# Side-chain edits to a minibinder against a heme NO-binding domain

The starting design was a 75-residue minibinder directed against a heme NO-binding domain-containing protein. All structures and binding effects described here came from computation, not measurement.

Target sequence: MKGVIFVELIKMAEGAFGEDTVDMVIEKADLDNDGAFTAVGNYPCSELVKIVMAFSDHSGLSPEVLQRKFGHWMLGFFVDNYPEFFADKDSAFALLESVDQEIHVEVKKLYPDADLPRFDTNRPGPGRLEMVYSSANRLDAFCHGLIEACMERFEEEGDVVRAPHPTEQNAIAFDITLKK

Starting design: GDDEGKISPSALAFFFFLRLFQDGPPPKITPDAAKFISKEALEAFVEPFPDEALLAFGDEETVRVLRSALEERRQ

Predicted starting complex, target first:
Amino acid sequence: MKGVIFVELIKMAEGAFGEDTVDMVIEKADLDNDGAFTAVGNYPCSELVKIVMAFSDHSGLSPEVLQRKFGHWMLGFFVDNYPEFFADKDSAFALLESVDQEIHVEVKKLYPDADLPRFDTNRPGPGRLEMVYSSANRLDAFCHGLIEACMERFEEEGDVVRAPHPTEQNAIAFDITLKK
Amino acid sequence: GDDEGKISPSALAFFFFLRLFQDGPPPKITPDAAKFISKEALEAFVEPFPDEALLAFGDEETVRVLRSALEERRQ
């Protein structure tokens, strides 16, 4: 996992709790590097889990809630770094459907043999999108937050519901509905 | 036009975003694979950034490959 993920998580936490609180919580998190992340470095996903658990213990917020909040933060990061990804889309559903297309068609040209994350979309109706997301890292609450923030970015109100996929291990089924 | 079937700005941006979350060694872009990247994608997501910023999303080899592809498109 790239170090920029850890830098952004700590930055979000500093905004929410203050620098002194974050320093104390990070000292208790039992990190291999004592919180000395660099954006260009590579770190195990387990170090991210340690940070989330430490802030969960401090704040009383569940790991799920913290991951969803971080999903909202990271969508803002993606908008700031890659604004053109969002500029040519008319809706959150159109964006999420393009993720399905871009992974299967265009990104596979860069990595013909890569083990890419799976994104499958289906539109059962005009105000409903089904999405299957495969994640070995168990970032389902984070992905949930990304989807919610994407809908907010397009000023679209709705509900995002997730459950384990009924037949596939490590896959998450999202059911996304728009309100009027 | 000549960029039909090539990797769009949106696809390249999504590729960089996915790399942030991958465990294990980062996948590498070969020079041959980089010729599928459109000029527009390179101008949007490679040219504006210093190497340090691109290293946050990739590695030194990926940055070199993308810089070489950008230089080639501009000739």
């Amino acid at each position: 996992m790239k170090g920029v993920i850890f830098v952004e998580l700590i930055k979000m936490a500093e905004g929410a709790f203050g620098e002194d609180t974050v320093d104390m919580v990070i000292e208790k998190a039992d990190l291999d590097n004592d919180g000395a992340f660099t954006a260009v470095g590579n770190y195990p996903c387990s170090e991210l889990v340690k940070i989330v658990m430490a802030f969960s213990d401090h704040s009383g917020l569940s790991p799920e809630v913290l991951q969803r909040k971080f999903g909202h933060w990271m969508l803002g990061f993606f908008v700031d770094n890659y604004p053109e990804f969002f500029a040519d889309k008319d809706s959150a559903f159109a964006l999420l459907e393009s993720v399905d297309q871009e992974i299967h068609v265009e990104v596979k040209k860069l990595y013909p043999d890569a083990d890419l994350p799976r994104f499958d979309t289906n539109r059962p109706g005009p105000g409903r999108l089904e999405m299957v997301y495969s994640s070995a890292n168990r970032l389902d609450a984070f992905c949930h937050g990304l989807i919610e923030a994407c809908m907010e970015r397009f000023e679209e109100e709705g509900d995002v519901v997730r459950a384990p996929h009924p037949t596939e291990q490590n896959a998450i089924a999202f059911d996304i509905t728009l309100k009027k | 036009g000549d960029d039909e079937g090539k990797i769009s700005p949106s696809a390249l941006a999504f590729f960089f975003f996915l790399r942030l979350f991958q465990d294990g060694p980062p996948p590498k872009i070969t020079p041959d694979a980089a010729k599928f990247i459109s000029k527009e994608a390179l101008e949007a997501f490679v040219e504006p950034f210093p190497d340090e910023a691109l290293l946050a999303f990739g590695d030194e080899e990926t940055v070199r490959v993308l810089r070489s592809a950008l230089e080639e498109r501009r000739q």

The binder sat on the target mainly through its first helix. Its Phe14, Phe17, Leu20 and Phe21 met a hydrophobic surface that included target Ile5, Phe78, Phe85, Ile103 and Phe142, while its Leu20 and Gln22 made backbone hydrogen bonds with target Lys2 and Met1. Binder loops covered target Leu110 and Tyr111, and the second and third helices reached target Tyr82. Each trial edited the best design so far, called the incumbent, and edits were carried forward only if they improved on it.

Trial 1. Introducing the Ile7 to Leu edit into the binder's opening loop lowered its predicted affinity. Ile7 had rested against target Glu106, Lys109 and Leu110. The variant could not be placed reliably on the target, so no new contacts were available to explain the loss, and Ile7 stayed.

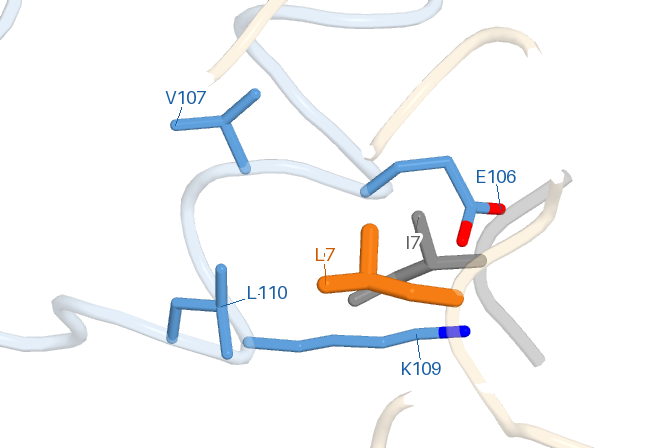
Binder Ile7 to Leu beside target Glu106, Val107, Lys109 and Leu110, with the old side chain gray, the new one orange and target residues blue. Dashes in these pictures mark polar contacts in a single prediction; the text counts only contacts that most of the models share.

Trial 2. Taken together, Arg19 to His, Phe49 to Leu and Gly58 to Leu appeared roughly binding-neutral in the model. In the first helix, His19 touched target Tyr111 but lacked arginine's hydrogen bond to it. Loop residue 49 went from grazing target Asn81 to lying against Tyr82, and third-helix residue 58 lost its backbone hydrogen bond to target Lys2. Gains and losses may have cancelled, and the starting design remained the incumbent.

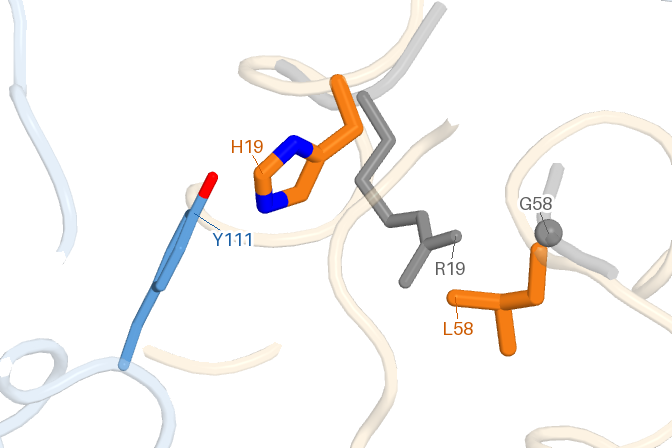
Binder Arg19 to His and Gly58 to Leu, shown with target Tyr111.

Trial 3. In simulations of the complex, the variant with Gln22 to Ser and Pro27 to Leu was predicted to bind less favorably than the incumbent. Both positions lay in the loop after the first helix, where Gln22 had bonded to the backbone of target Met1 and Pro27 had engaged target Tyr111. Removing proline may have loosened the loop, but the variant's placement was uncertain and neither edit was isolated. Both were dropped.

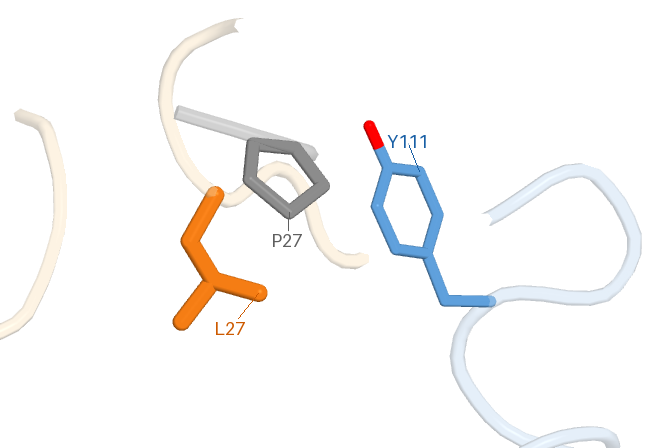
Binder Pro27 to Leu, shown with target Tyr111.

Trial 4. Carrying Ala13 to Ser, Phe15 to Val and Leu55 to Val, the modelled complex appeared more stable than the incumbent. In the first helix, Ser13 preserved contact with target Tyr82 and Phe85, while Val15 kept target Val107 and Tyr111 but gave up Leu110. Third-helix Val55 still met target Val40, though without the backbone bond to Lys2, and binder Pro9 and Ala44 newly reached target Glu84. The smaller valines may have let the binder settle differently. All three edits were carried forward.

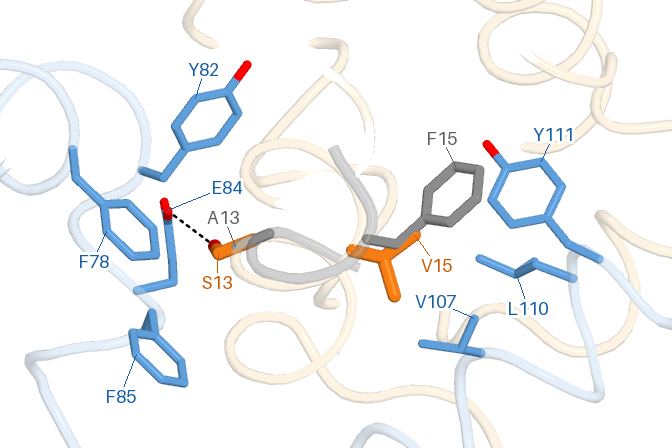
Binder Phe15 to Val and Ala13 to Ser, with target residues including Tyr82, Phe85, Val107, Leu110 and Tyr111.

Trial 5. According to the model, Ile29 to Leu likely enhanced binding. Isoleucine in this binder loop had touched only target Tyr111, whereas leucine reached Leu110 as well, and binder Phe16 also came against target Tyr111. Moving the side-chain branch one carbon outward probably suited this hydrophobic patch, despite the loss of a hydrogen bond from binder Ser10 to target Asp88. Leu29 was kept.

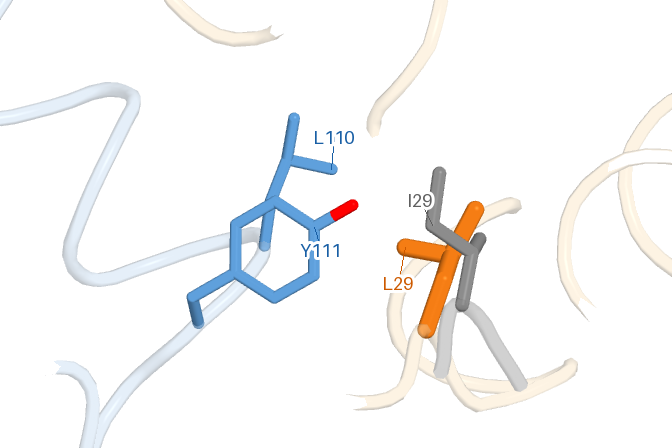
Binder Ile29 to Leu beside target Leu110 and Tyr111.

Trial 6. Introducing Leu20 to Lys, Gln22 to Ser and Leu29 to Ile greatly lowered the binder's predicted affinity. Lys20 retained leucine's contacts, added target Phe77 and hydrogen-bonded to target Tyr82, but placing a charge among largely nonpolar residues may have cost more than this returned. Ser22 kept its backbone bond yet lost target Leu116, and Ile29 lost target Leu110, undoing the previous gain. Any of the three could have contributed, and none was retained.

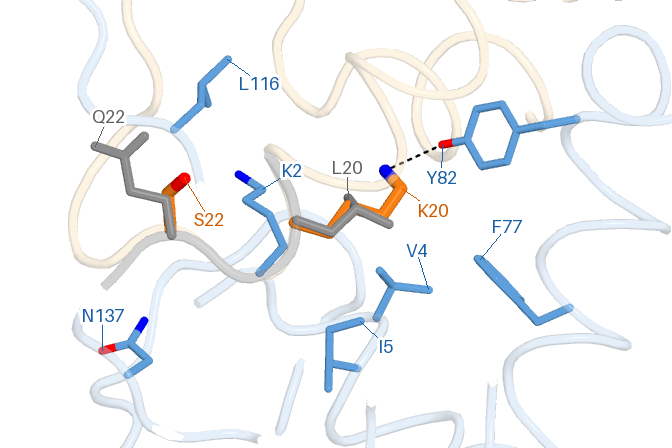
Binder Leu20 to Lys and Gln22 to Ser, with target residues including Lys2, Val4, Ile5, Phe77, Tyr82 and Leu116.

Trial 7. As a pair, Leu20 to Tyr and Asp23 to Ser appeared to strongly disfavor binding in the model. Leu20 had nestled against target Lys2, Val4 and Ile5, and loop residue Asp23 had hydrogen-bonded to the backbone of target Cys45. Tyrosine may have been too bulky, or serine too short, but no dependable arrangement of the complex emerged to support either explanation. The incumbent stood.

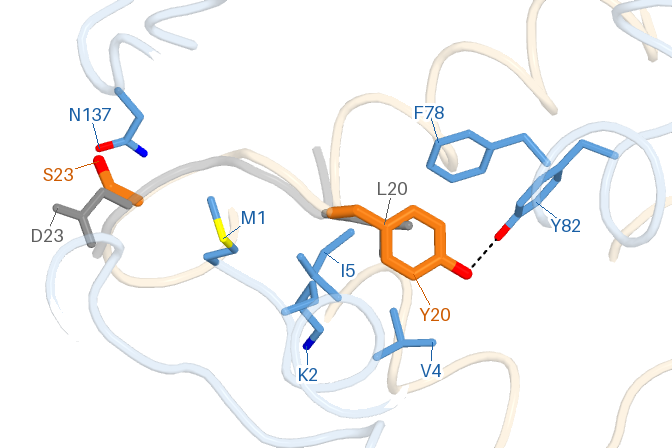
Binder Leu20 to Tyr and Asp23 to Ser, with target residues including Lys2, Val4, Ile5, Tyr82 and Asn137.

Trial 8. The Glu52 to Phe variant was predicted to bind less favorably than the incumbent. Glu52, in the third helix, had no persistent partner on the target, whereas the new ring lay against target Asn81 and Tyr82. However, binder Phe14, Phe16 and Pro27 lost their respective contacts with target Phe119, Tyr111 and Ala114. The local gain seemed to come at the expense of fit elsewhere, and Glu52 stayed.

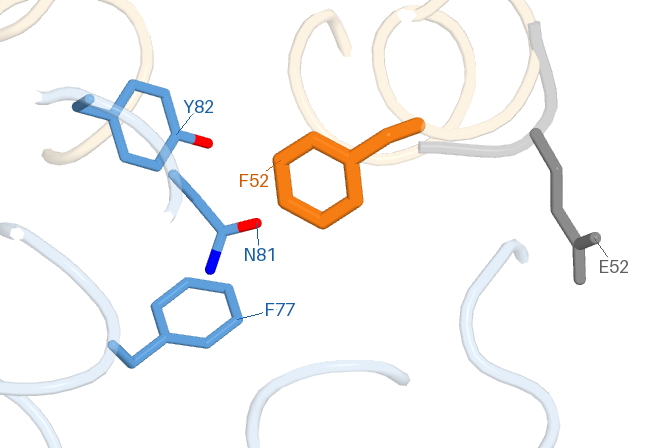
Binder Glu52 to Phe beside target Phe77, Asn81 and Tyr82.

Trial 9. With Ser13 to Ala, Val15 to Phe and Val55 to Leu, the computed complex appeared far less stable than the incumbent. This reversal of trial 4 restored the contact of Phe15 with target Leu110 and the backbone bond of Leu55 to target Lys2. Yet Ala13 lost target Tyr82, and binder Pro9, Phe14 and Phe16 parted from target Glu84, Phe78 and Tyr111, respectively. The serine and two valines, which seemed as a set to seat the first helix better, were retained.

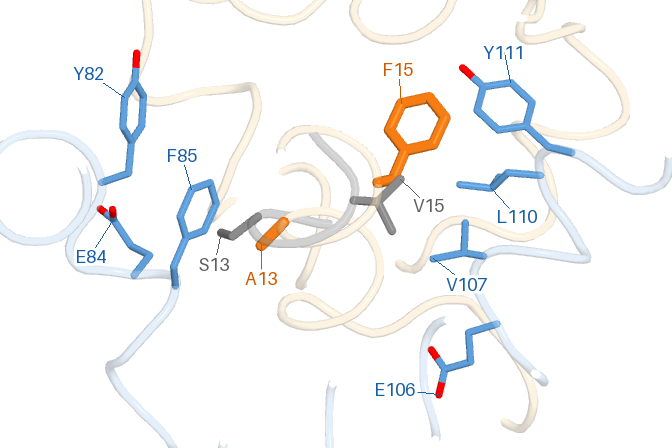
Binder Val15 to Phe and Ser13 to Ala, with target residues including Tyr82, Phe85, Val107, Leu110 and Tyr111.

Trial 10. The model indicated that Ser10 to Tyr likely diminished binding by a wide margin. Near the start of the first helix, Ser10 had hydrogen-bonded to target Lys89. Tyrosine exchanged that bond for contacts with target Phe85, Glu102 and Ile103, while binder Phe16 lost target Tyr111. A small polar side chain apparently suited this spot better than a large ring, and the edit was discarded.

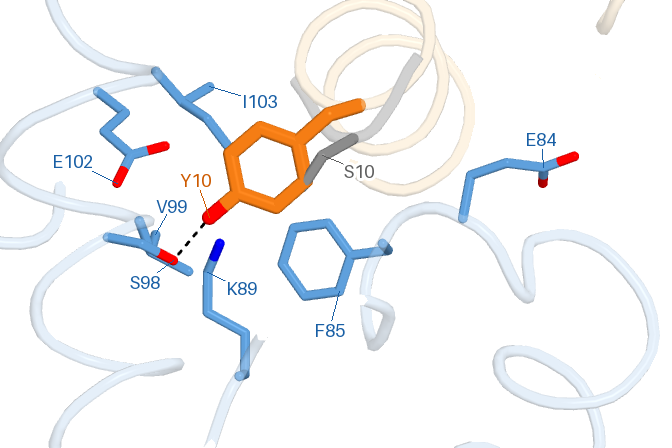
Binder Ser10 to Tyr, with target residues including Phe85, Lys89, Glu102 and Ile103.

Trial 11. Introducing Leu18 to Ile, Thr30 to Asn and Phe36 to Tyr raised the binder's predicted affinity. Loop residue Thr30 had made no lasting contact, but Asn30 hydrogen-bonded through its side chain to the backbone of target Lys109, paired backbones with Leu110 and touched Pro112. First-helix Ile18 kept target Pro117 while losing Leu116 and Phe119, and loop residue 36 stayed against target Lys109. The new hydrogen bonds offered a plausible explanation, although the edits were not separated. All three entered the incumbent.

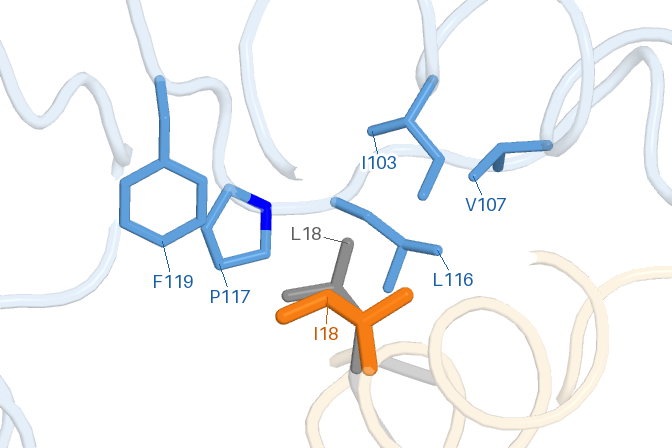
Binder Leu18 to Ile, with target Ile103, Val107, Leu116, Pro117 and Phe119.

Trial 12. Taken on its own, Asn30 to Met was predicted to strongly disfavor binding. Methionine preserved the backbone pairing with target Leu110 and the contact with Pro112, but had no side-chain amide to bond with target Lys109. Binder Ile18, Gln22 and Asp23 also lost contacts. The comparison suggested that asparagine's hydrogen bond helped anchor the loop, and Asn30 remained.

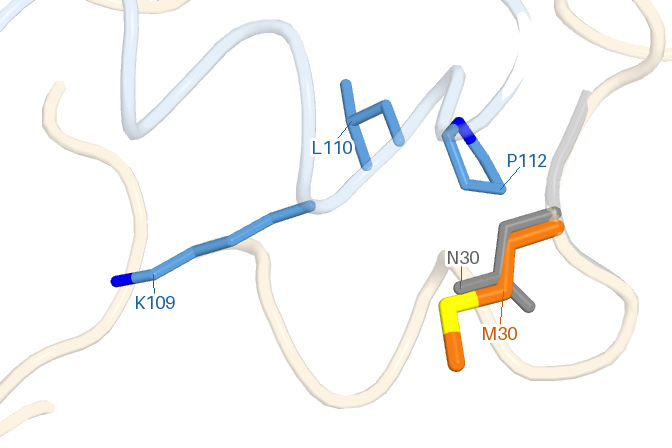
Binder Asn30 to Met beside target Lys109, Leu110 and Pro112.

Trial 13. In simulations, the variant with Phe14 to Ile, Phe17 to Arg and Tyr36 to Phe was predicted to bind far less favorably than the incumbent. Ile14 kept target Val99 and gained Glu102, but lost Phe85, Ile103 and Phe119. Arg17 left the aromatic cluster of target Phe77, Phe78 and Tyr82 for Phe85, while Phe36 still met target Lys109. Losing two first-helix rings, one to a charged residue, probably left the hydrophobic surface poorly covered. The edits were rejected.

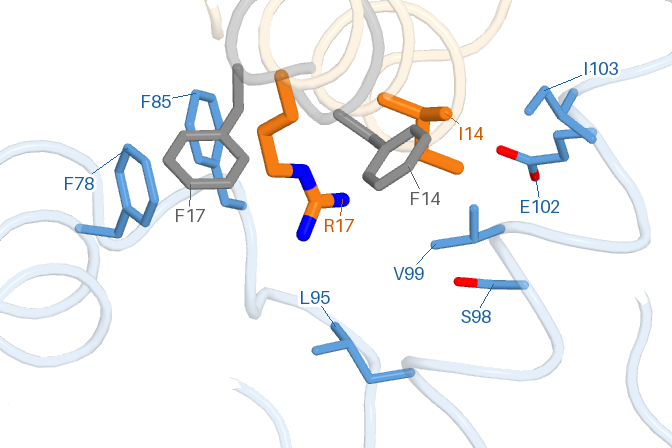
Binder Phe14 to Ile and Phe17 to Arg, with target residues including Phe78, Phe85, Val99, Glu102 and Ile103.

Trial 14. Carrying Phe49 to Arg and Gly58 to Leu, the modelled complex appeared more stable than the incumbent. Phe49 had simply leaned on target Asn81, whereas arginine hydrogen-bonded to that residue's backbone and formed a salt bridge with target Glu84. Leu58 kept glycine's backbone bond to target Lys2, and binder Ser13 gained a bond to the backbone of target Tyr82. Charge complementarity may have helped, though neither edit was tested alone. Both were carried forward.

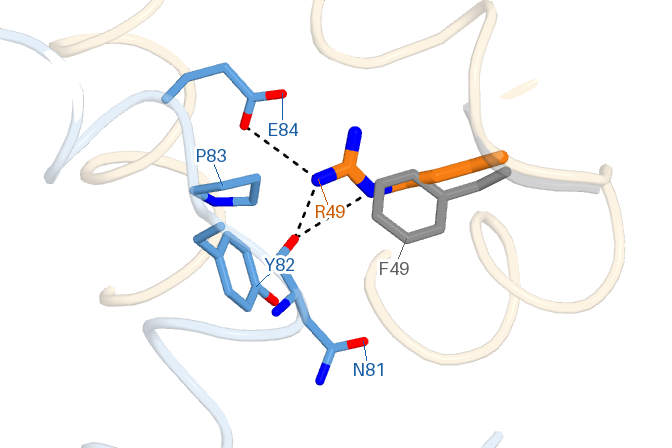
Binder Phe49 to Arg beside target Asn81, Tyr82, Pro83 and Glu84.

Trial 15. By the model's account, Arg19 to Pro with Ala56 to Gly likely diminished binding sharply. Local contacts explained little, since residue 19 still met target Tyr111 and residue 56 still only brushed the target. Proline lacks a backbone hydrogen-bond donor and glycine adds flexibility, so the first and third helices may have been destabilized. Binder Ser10 and Ser13 also lost their bonds to target Lys89 and Tyr82. Neither edit was kept.

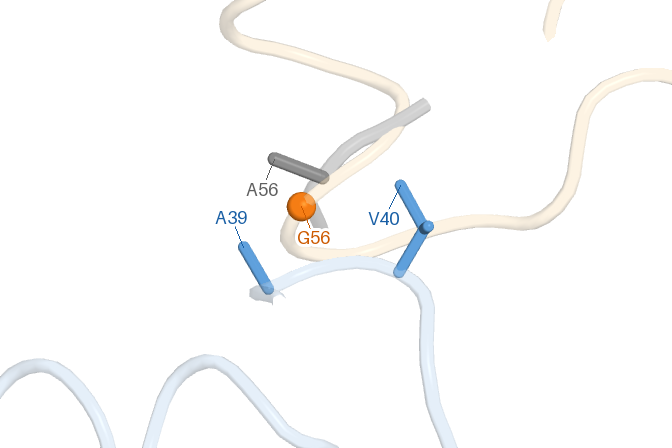
Binder Ala56 to Gly beside target Ala39 and Val40.

The best design overall came from trial 14 and combined the edits of trials 4, 5, 11 and 14. It was predicted to bind far better than the starting design, with a confidently modelled interface.

Final design: GDDEGKISPSALSFVFFIRLFQDGPPPKLNPDAAKYISKEALEAFVEPRPDEALVAFLDEETVRVLRSALEERRQ

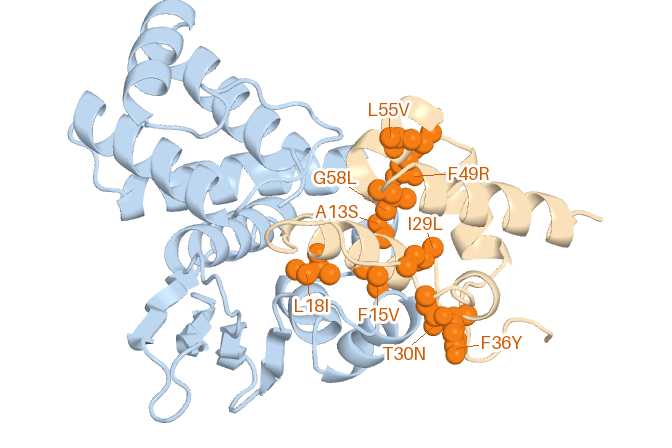
The whole final complex, with the target pale blue, the binder pale orange and side chains that differ from the start as orange spheres.

The predictions favored a binder with a hydrophobic first helix: rings at 14 and 17 against target Phe78, Tyr82, Phe85 and Ile103, and Leu20 and Phe21 by target Ile5, with binder residues 20 and 22 bonded to the target's N-terminal backbone. Target Leu110 and Tyr111 were best covered by leucine at binder position 29, alongside Val15, which was favored as a set with Ser13 and Val55. Around this core, the preferred polar residues had specific partners: binder Ser10 with target Asp88 and Lys89, binder Asn30 with the backbone of target Lys109, and binder Arg49, introduced with Leu58, with target Glu84.

The predictions argued against aromatic bulk at binder positions 10 and 52, leucine at 7 and methionine at 30. Less certainly, because the edits came in groups, they disfavored charge at 17 or 20, tyrosine at 20, replacement of Gln22, Asp23 or Pro27, and helix-breaking residues at 19 and 56. Added contact at one position was not enough when it cost hydrogen bonds or fit elsewhere.